# A nanobody interface with a Collinsella ERCC4 domain-containing protein

The starting design is a nanobody (VHH) that sits against helices and loops of an ERCC4 domain-containing protein from Collinsella, using all three CDRs and part of its framework.

Target: MTRIQIDTRQQVGKHANIDSWFDSHGIEYFYQKLDFGDYAEVDNGGNIVVDSKQDMQEVAGNVGHDHARFVRECDRAAEAGYRLYILVEEHPEYADRDLLATWVSGVCRRCRKCDPLESKCVARRFKPLNGPTLRKIIDRIEYDHGARFLFCDKRDTARVICNLLGVKYEE

Starting binder: QLQLVESGGGLVQAGGSMRLSCAASGSIPTYFVGWHRQAPGKQRELVAAILDGIIYYDDSVKGRFTISRDNTKNTVYLQMNSLKVEDTAVYYCARVSRVGGLKRYWGQGTQVTVSS

A model of the two together, with the target as the first chain:
Amino acid sequence: MTRIQIDTRQQVGKHANIDSWFDSHGIEYFYQKLDFGDYAEVDNGGNIVVDSKQDMQEVAGNVGHDHARFVRECDRAAEAGYRLYILVEEHPEYADRDLLATWVSGVCRRCRKCDPLESKCVARRFKPLNGPTLRKIIDRIEYDHGARFLFCDKRDTARVICNLLGVKYEE
Amino acid sequence: QLQLVESGGGLVQAGGSMRLSCAASGSIPTYFVGWHRQAPGKQRELVAAILDGIIYYDDSVKGRFTISRDNTKNTVYLQMNSLKVEDTAVYYCARVSRVGGLKRYWGQGTQVTVSS
């Protein structure tokens, strides 16, 4: 018996595609609060937990504005002996740090008043985080706090979660 | 297949300028083009890149280096001005294609040596 525990703080509706995929592929799962992360396998002594992010914009908020809270979660997982994967549901190509260096925030993409990859913003007191900055932050978090960032297409999220947790699924 | 050939490297005095070229042979579309460098004893690092019209420069070269491309010649350039001894490295051209899955192509590299 192999079940996935899903953290209860996950927003209902944002995971309908994942739940549907689990249902259609023979995955047993239940909702119960996790101390860290969003997804864990709970029956076979696994030490892996997955935390999903909807896109790079969510990552930017987490590692920028909410940095202290984010790294505390990474540290709690590491101290408990878990490998924490941050699974970002955007462009699997961003696993290549060079390609990630060209990411721009939605605000800057629409604004166009300056070069979106420059360090200073002409319209705002603080420039929204961009790919070059996020690449450096992600590398530091992986080195200092033990989390690992992965990227996938949204259609593959549930499959990647199963693969990371070592949970077999029906084809 | 795609082959990348760099040219334009050599010896130059600090404060000088140099232009690197990277010609591609082949017709595979690429959406990332970039220049990397590797100094002795250091890891290869991205120096400049173009992806879908977005241009990136490493902080150490901003204002001194300019990446450009000429699609009619299938060639990418790196104009390097105000060169410093710290810019001494082997410079590699790179391209990424989505054809047949993500594939990265590297040139053989060209040495740039900046003397004081």
């Amino acid at each position: 018996m192999t079940r996935i525990q899903i953290d209860t703080r996950q927003q209902v509706g944002k995971h309908a595609n994942i739940d549907s995929w689990f249902d259609s592929h023979g995955i047993e799962y239940f909702y119960q609060k996790l101390d860290f992360g969003d997804y864990a396998e709970v029956d076979n002594g696994g030490n892996i937990v997955v935390d999903s992010k909807q896109d790079m914009q969510e990552v930017a908020g987490n590692v920028g504005h909410d940095h202290a809270r984010f790294v505390r979660e990474c540290d709690r997982a590491a101290e408990a002996g878990y490998r924490l994967y941050i699974l970002v549901e955007e462009h699997p190509e961003y696993a290549d740090r060079d390609l990630l260096a060209t990411w721009v925030s939605g605000v800057c993409r629409r604004c166009r008043k300056c070069d979106p990859l420059e360090s200073k913003c002409v319209a705002r007191r603080f420039k929204p985080l961009n790919g070059p900055t996020l690449r450096k932050i992600i590398d530091r978090i992986e080195y200092d706090h033990g989390a690992r960032f992965l990227f996938c297409d949204k259609r593959d999220t549930a499959r990647v979660i199963c693969n990371l947790l070592g949970v077999k699924y029906e084809e | 297949q795609l082959q990348l050939v760099e040219s334009g490297g050599g010896l130059v005095q600090a404060g000088g300028s140099m232009r690197l070229s990277c010609a591609a042979s082949g017709s595979i579309p690429t959406y990332f083009v970039g220049w990397h460098r590797q100094a002795p004893g250091k890891q290869r690092e991205l120096v400049a890149a173009i992806l879908d019209g977005i241009i990136y420069y490493d902080d150490s070269v901003k204002g001194r280096f300019t990446i450009s491309r000429d699609n009619t010649k299938n060639t990418v350039y790196l104009q390097m001005n105000s060169l410093k001894v710290e810019d001494t490295a082997v410079y590699y051209c790179a391209r990424v294609s989505r054809v047949g899955g993500l594939k990265r192509y590297w040139g053989q590299g060209t040495q740039v040596t900046v003397s004081s």

Numbering is sequential along each chain and follows no antibody scheme. All structures and binding outcomes here come from computation, not measurement.

Target Leu99 is surrounded by binder Tyr31, Phe32, Leu51 and Val96, while binder Phe32, His36 and Leu46 meet target Asp98. In CDR3, Arg98 pairs with target Glu93, and Arg104 with target Asp96 and Asp98. Binder Ile54 and Tyr56 cover the surface around target Ala101 and Thr102, and framework Asp59 forms a salt bridge with target Lys136.

Each step is built on and compared with the best design so far, called the reference.

## Around target Asp98 and Leu99

The first step swaps Val96→Met in CDR3, where valine rests against target Leu99. The variant is predicted to bind more weakly. It has no reliably modelled pose, but the longer methionine may not fit a space suited to a compact side chain.

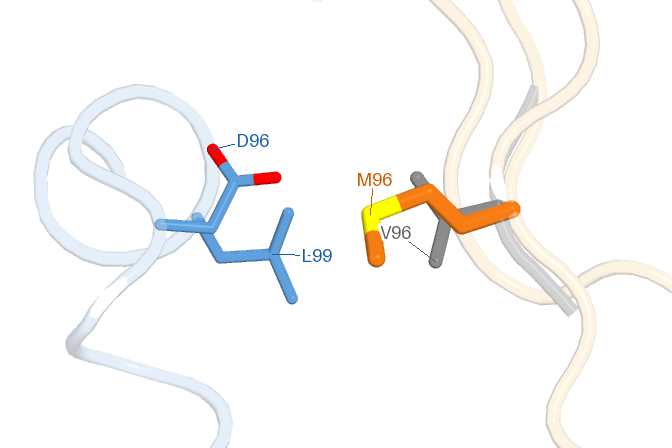
Val96→Met overlaid on the reference pose near target Asp96 and Leu99, with the old side chain gray, the new one orange and target residues blue. In every panel, a dashed line is a polar contact in that particular model; the text follows the consensus of the predictions, so the two can differ.

Phe32→Gly removes a CDR1 ring that lies against target Asp98 and Leu99. This is predicted to destabilize the complex. The binder's placement is uncertain, though glycine would plausibly leave a gap and loosen the loop.

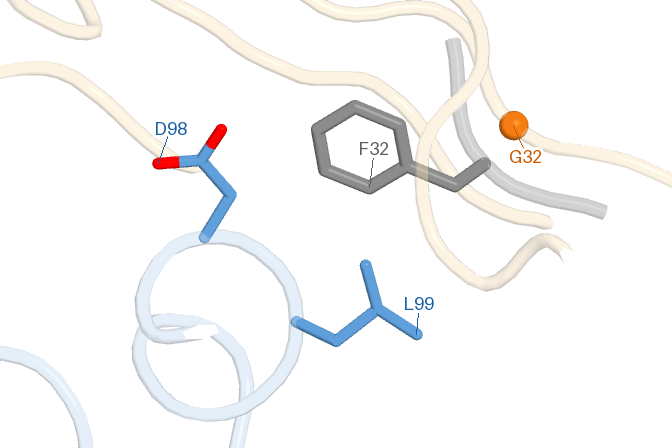
Phe32→Gly on the reference pose, with target Asp98 and Leu99.

Ile54→Gly + Leu102→Pro changes two loops. The CDR2 isoleucine touches target Thr102, Val104 and Leu117, and the CDR3 leucine touches target Glu93. The pair is predicted to bind more weakly, with no dependable pose. Lost nonpolar packing, proline's backbone constraint or both could be responsible.

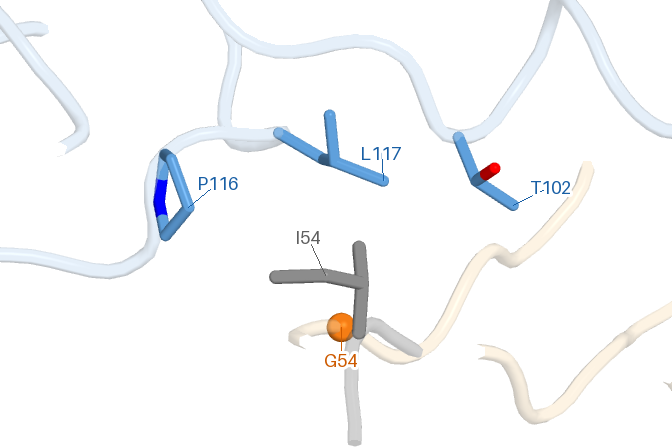
Ile54→Gly on the reference pose, with target Thr102, Pro116 and Leu117.

Arg98→His + Arg104→Tyr replaces the CDR3 arginines, the first salt-bridged to target Glu93 and the second to target Asp96 and Asp98. Together the swaps are predicted to destabilize the complex. The new contacts are unresolved. Removing two positive charges beside an acidic patch may be costly, but this step cannot apportion the loss.

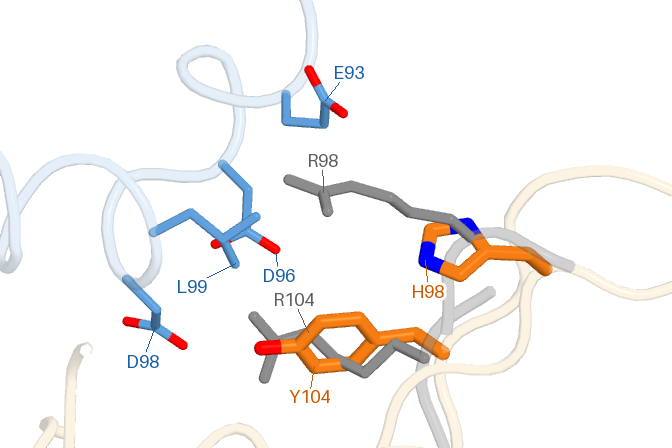
Arg98→His + Arg104→Tyr on the reference pose, with target Glu93, Asp96, Asp98 and Leu99.

Phe32→Asn puts a small amide in place of the ring against target Asp98 and Leu99. The resulting design is predicted to bind more weakly and cannot be placed with confidence. Like glycine, asparagine probably offers too little nonpolar surface to cover the leucine.

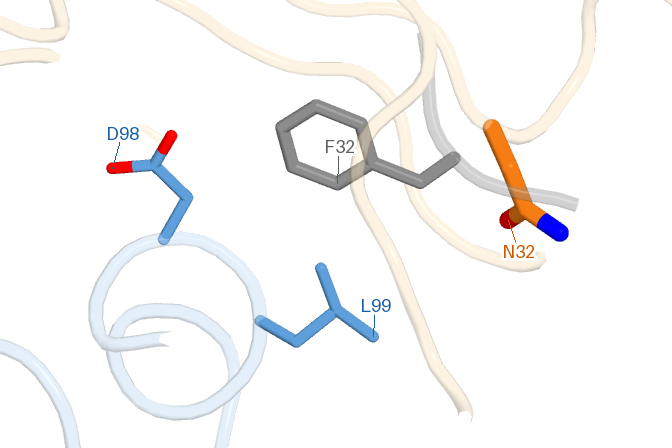
Phe32→Asn on the reference pose, with target Asp98 and Leu99.

## The target's acidic loop and Thr102

Leu51→Arg, still on the starting design, alters a CDR2 residue that contacts target Leu99 and Thr102. The variant is predicted to bind far more tightly and becomes the reference. Arg51 keeps the Thr102 contact and reaches target Glu93 and Tyr94, making a salt bridge with the former and a hydrogen bond with the latter. Its length and charge likely let it engage a polar loop that leucine could not. Elsewhere, binder Leu102 gains contact with target Pro92, and binder Tyr31 leaves target Leu99.

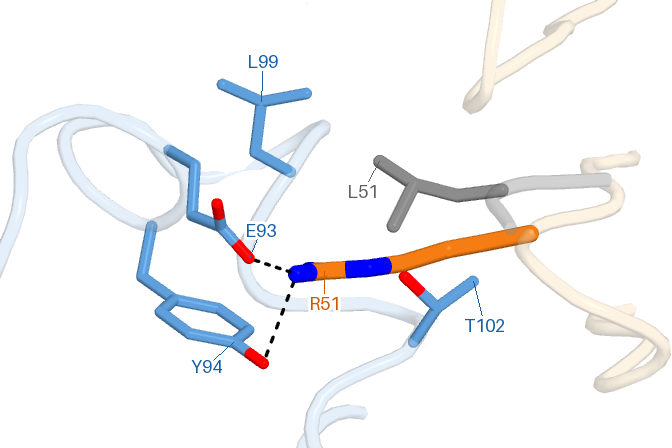
Leu51→Arg, with target Glu93, Tyr94, Leu99 and Thr102.

Next comes Arg104→Tyr alone, at the CDR3 position that pairs with target Asp96 and Asp98. It is predicted to stabilize the complex and is carried forward with Arg51. Tyrosine hydrogen-bonds to target Asp96 and lies against both it and Leu99, which apparently outweighs the lost salt bridges. This casts suspicion on Arg98→His in the earlier pair, although that background lacked Arg51.

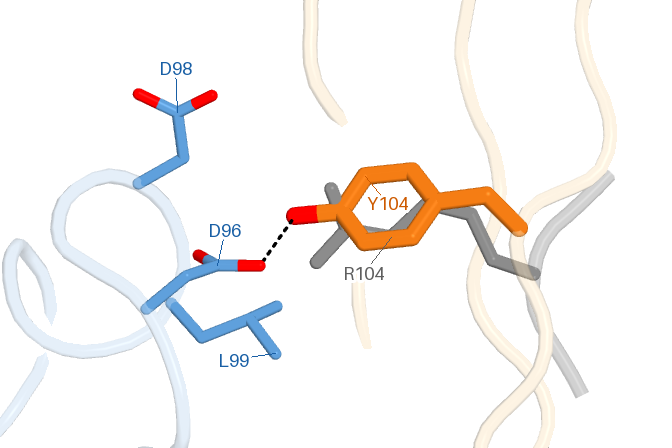
Arg104→Tyr, with target Asp96, Asp98 and Leu99.

Tyr31→Ile changes a CDR1 residue that now rests on target Glu93. Predicted binding is about the same, so the reference stays. Isoleucine only grazes Glu93, and binder Arg51 loses its packing there, suggesting that neither contact needs to be snug.

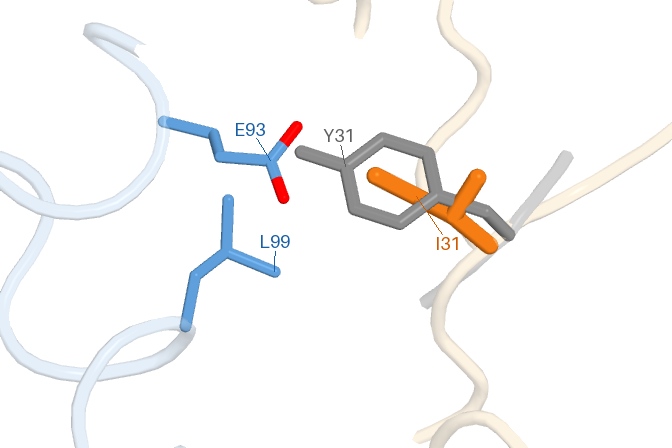
Tyr31→Ile, with target Glu93 and Leu99.

Ala49→Val enlarges a CDR2 residue that just brushes target Thr102. The design is predicted to bind far more weakly. Valine sits against Thr102, and binder Arg51 gains a hydrogen bond to it, so the contacts do not explain the loss. Crowding by the branched side chain is one possibility.

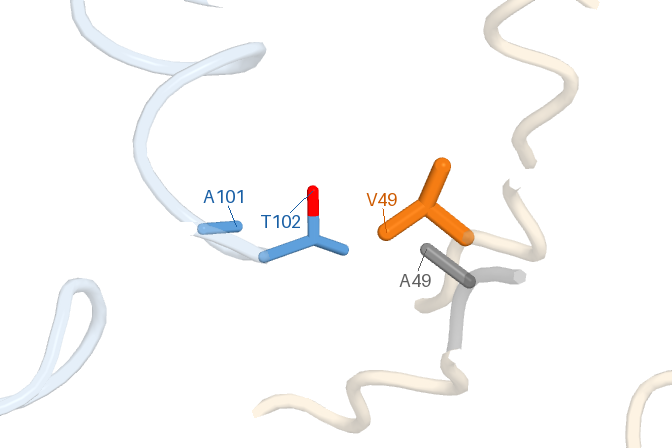
Ala49→Val, with target Ala101 and Thr102.

Tyr104→Asn exchanges the CDR3 ring that hydrogen-bonds to target Asp96 and covers Leu99. The swap is predicted to destabilize the complex greatly, and no trustworthy pose emerges. Asparagine can form hydrogen bonds, but it probably lacks the reach and surface to span both target residues.

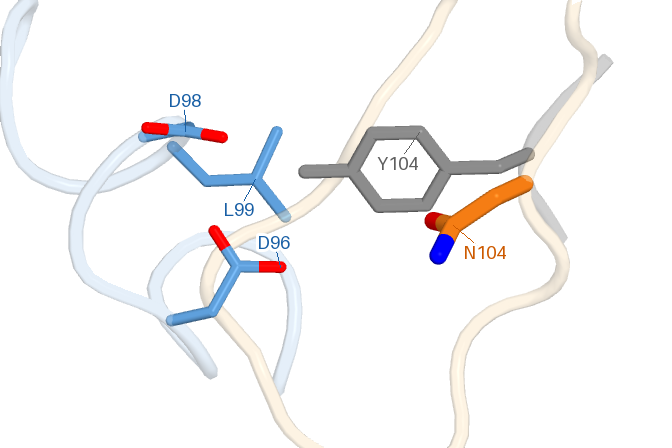
Tyr104→Asn on the reference pose, with target Asp96, Asp98 and Leu99.

## The target's helical face and flanking loops

Phe32→Tyr adds a hydroxyl to the CDR1 ring beside target Asp98 and Leu99. The complex's predicted stability is essentially unchanged, and the swap is not kept. Tyr32 retains only the Leu99 contact, while binder Arg51 trades its packing and salt bridge with target Glu93 for a hydrogen bond to target Thr102. An aromatic ring over Leu99 seems to be what matters here.

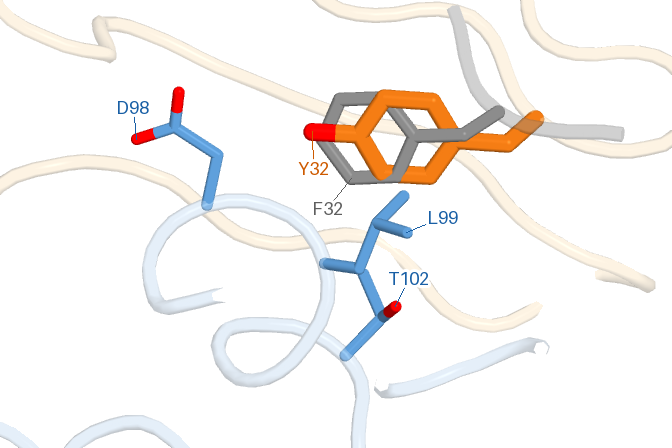
Phe32→Tyr, with target Asp98, Leu99 and Thr102.

Phe32→Met + Ile54→Leu replaces that same ring along with the CDR2 residue against target Thr102, Val104 and Leu117. This combination is predicted to bind far more weakly. Met32 touches only target Leu99, and Leu54 shifts to target Pro116 and Leu117. Binder Arg51 gains hydrogen bonds to target Thr102 but loses packing against Glu93. Both swaps preserve nonpolar character, so shape likely matters, though neither can be singled out.

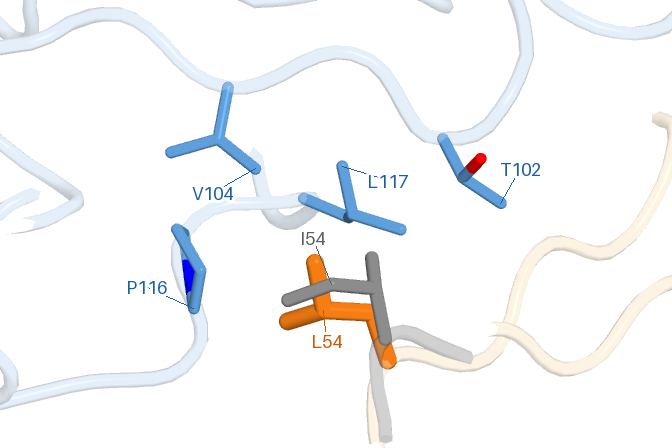
Ile54→Leu, with target Thr102, Val104, Pro116 and Leu117.

Tyr104→Met puts a flexible chain where the binder's ring meets target Asp96 and Leu99. The change is predicted to destabilize the complex. Methionine touches both residues but makes no hydrogen bond to Asp96. Target Asp98 loses its contact with binder Phe32 and its hydrogen bond with binder His36, while new hydrogen bonds link binder Tyr31 to target Glu93 and binder Arg51 to target His91. Retained packing may explain why methionine costs less than asparagine.

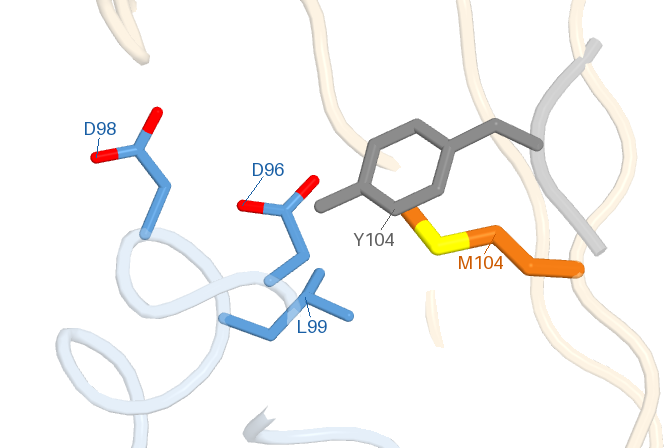
Tyr104→Met, with target Asp96, Asp98 and Leu99.

Leu102→Gln makes a CDR3 position polar; in the current reference, its leucine touches target Leu99. The variant is predicted to bind about as tightly and is set aside. Glutamine lies against target Pro92 and Glu93 instead, and binder Arg51 loses its hydrogen bond to target Tyr94. The gains and losses may roughly cancel.

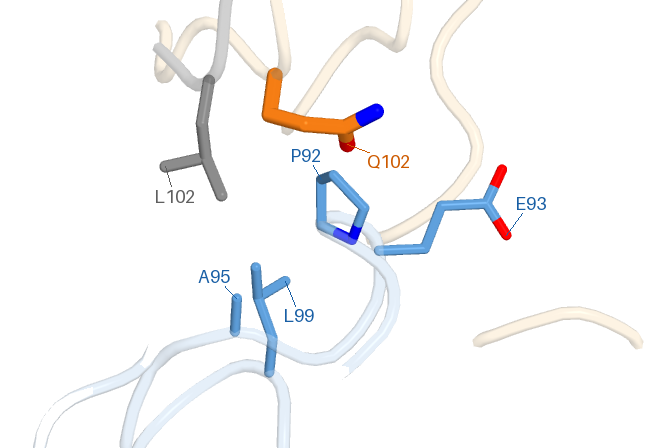
Leu102→Gln, with target Pro92, Glu93, Ala95 and Leu99.

## The CDR2 contacts and target Pro92 and Glu93

Ile54→Gly, now alone, removes the CDR2 side chain that meets target Thr102, Val104 and Leu117. It is predicted to destabilize the complex severely. The pose is uncertain, but the result suggests that filling this largely nonpolar patch is important, and glycine may also make the loop too mobile.

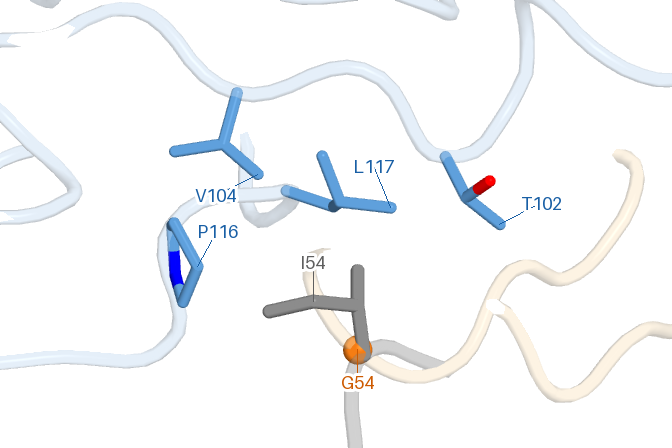
Ile54→Gly on the reference pose, with target Thr102, Val104, Pro116 and Leu117.

Tyr31→Ile + Leu102→Val changes binder residues that touch target Glu93 and Leu99, respectively. The pair is predicted to bind more tightly, and both swaps enter the reference. Ile31 contacts target Glu93, while Val102 settles against target Pro92 and Glu93. Since Ile31 alone made little difference, the gain probably comes from valine or from the combination. Glutamine at binder position 102 reached the same partners without benefit, so those contacts alone do not explain it.

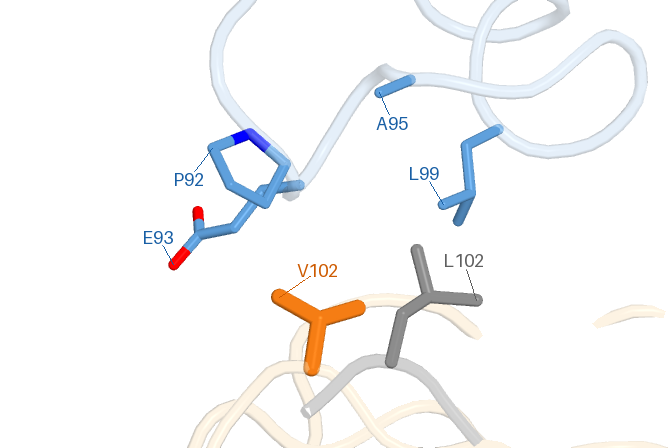
Leu102→Val, with target Pro92, Glu93, Ala95 and Leu99.

Tyr56→Ile + Arg98→Ile alters CDR2 and CDR3. The tyrosine rests on target Ala101 and Pro132 and hydrogen-bonds to target Arg135, while the binder's arginine pairs with target Glu93. This variant is predicted to bind far more weakly, and its placement is unreliable. Isoleucine's side chain can make neither polar interaction, so either swap or both could account for the loss.

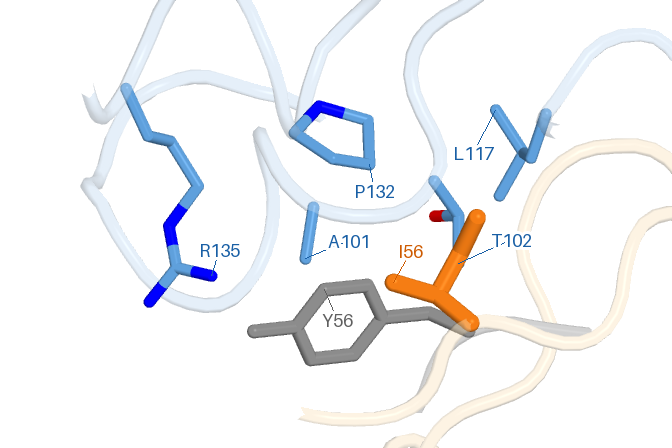
Tyr56→Ile on the reference pose, with target Ala101, Thr102, Leu117, Pro132 and Arg135.

Ala49→Tyr introduces a ring where the CDR2 alanine lightly touches target Thr102. The swap is predicted to destabilize the complex strongly. There is no dependable pose to inspect, but together with the valine result, this suggests little room for more than a methyl group.

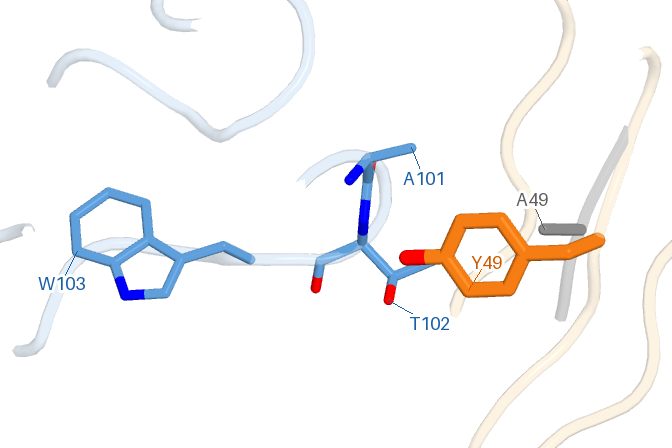
Ala49→Tyr on the reference pose, with target Ala101, Thr102 and Trp103.

## The whole interface

The best design of the series carries Tyr31→Ile + Leu51→Arg + Leu102→Val + Arg104→Tyr. It is predicted to bind far more tightly than the start, and its interface is modelled with confidence. Here binder Arg51 lies against target Glu93, Tyr94 and Thr102, hydrogen-bonding to Thr102 and to the backbone of target Glu93 and Leu99.

Final binder: QLQLVESGGGLVQAGGSMRLSCAASGSIPTIFVGWHRQAPGKQRELVAAIRDGIIYYDDSVKGRFTISRDNTKNTVYLQMNSLKVEDTAVYYCARVSRVGGVKYYWGQGTQVTVSS

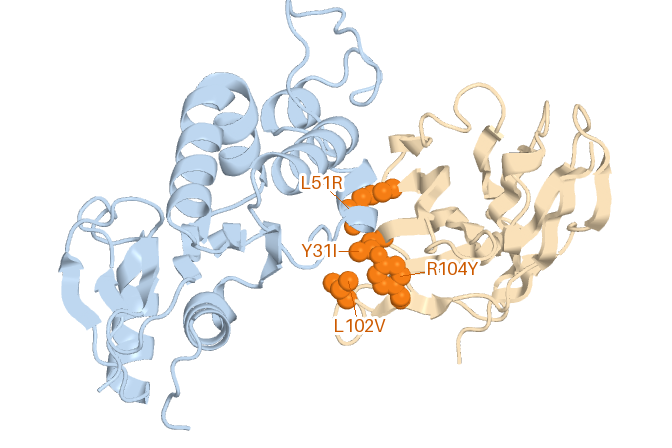
The final complex, with the target pale blue, the binder pale orange and side chains that differ from the start as orange spheres.

Against this target, the predictions favor side chains that combine packing with hydrogen bonding: a long arginine at binder position 51, between target Glu93 and Thr102, and a tyrosine at binder position 104, across target Asp96 and Leu99. They also favor an aromatic ring at binder position 32 and a compact valine at 96, both against target Leu99, and isoleucine at 54 against target Thr102, Val104 and Leu117. Binder positions 31 and 102 are more tolerant, with isoleucine and valine together faring best.

Binder Tyr56 and Arg98 appear worth keeping, although neither was changed alone. The framework contacts from His36, Leu46 and Asp59 persist in the final design but were never varied. The predictions argue against enlarging binder Ala49, putting small side chains at binder positions 32, 54 or 104, and assuming that every acidic target residue is best met by a positive charge.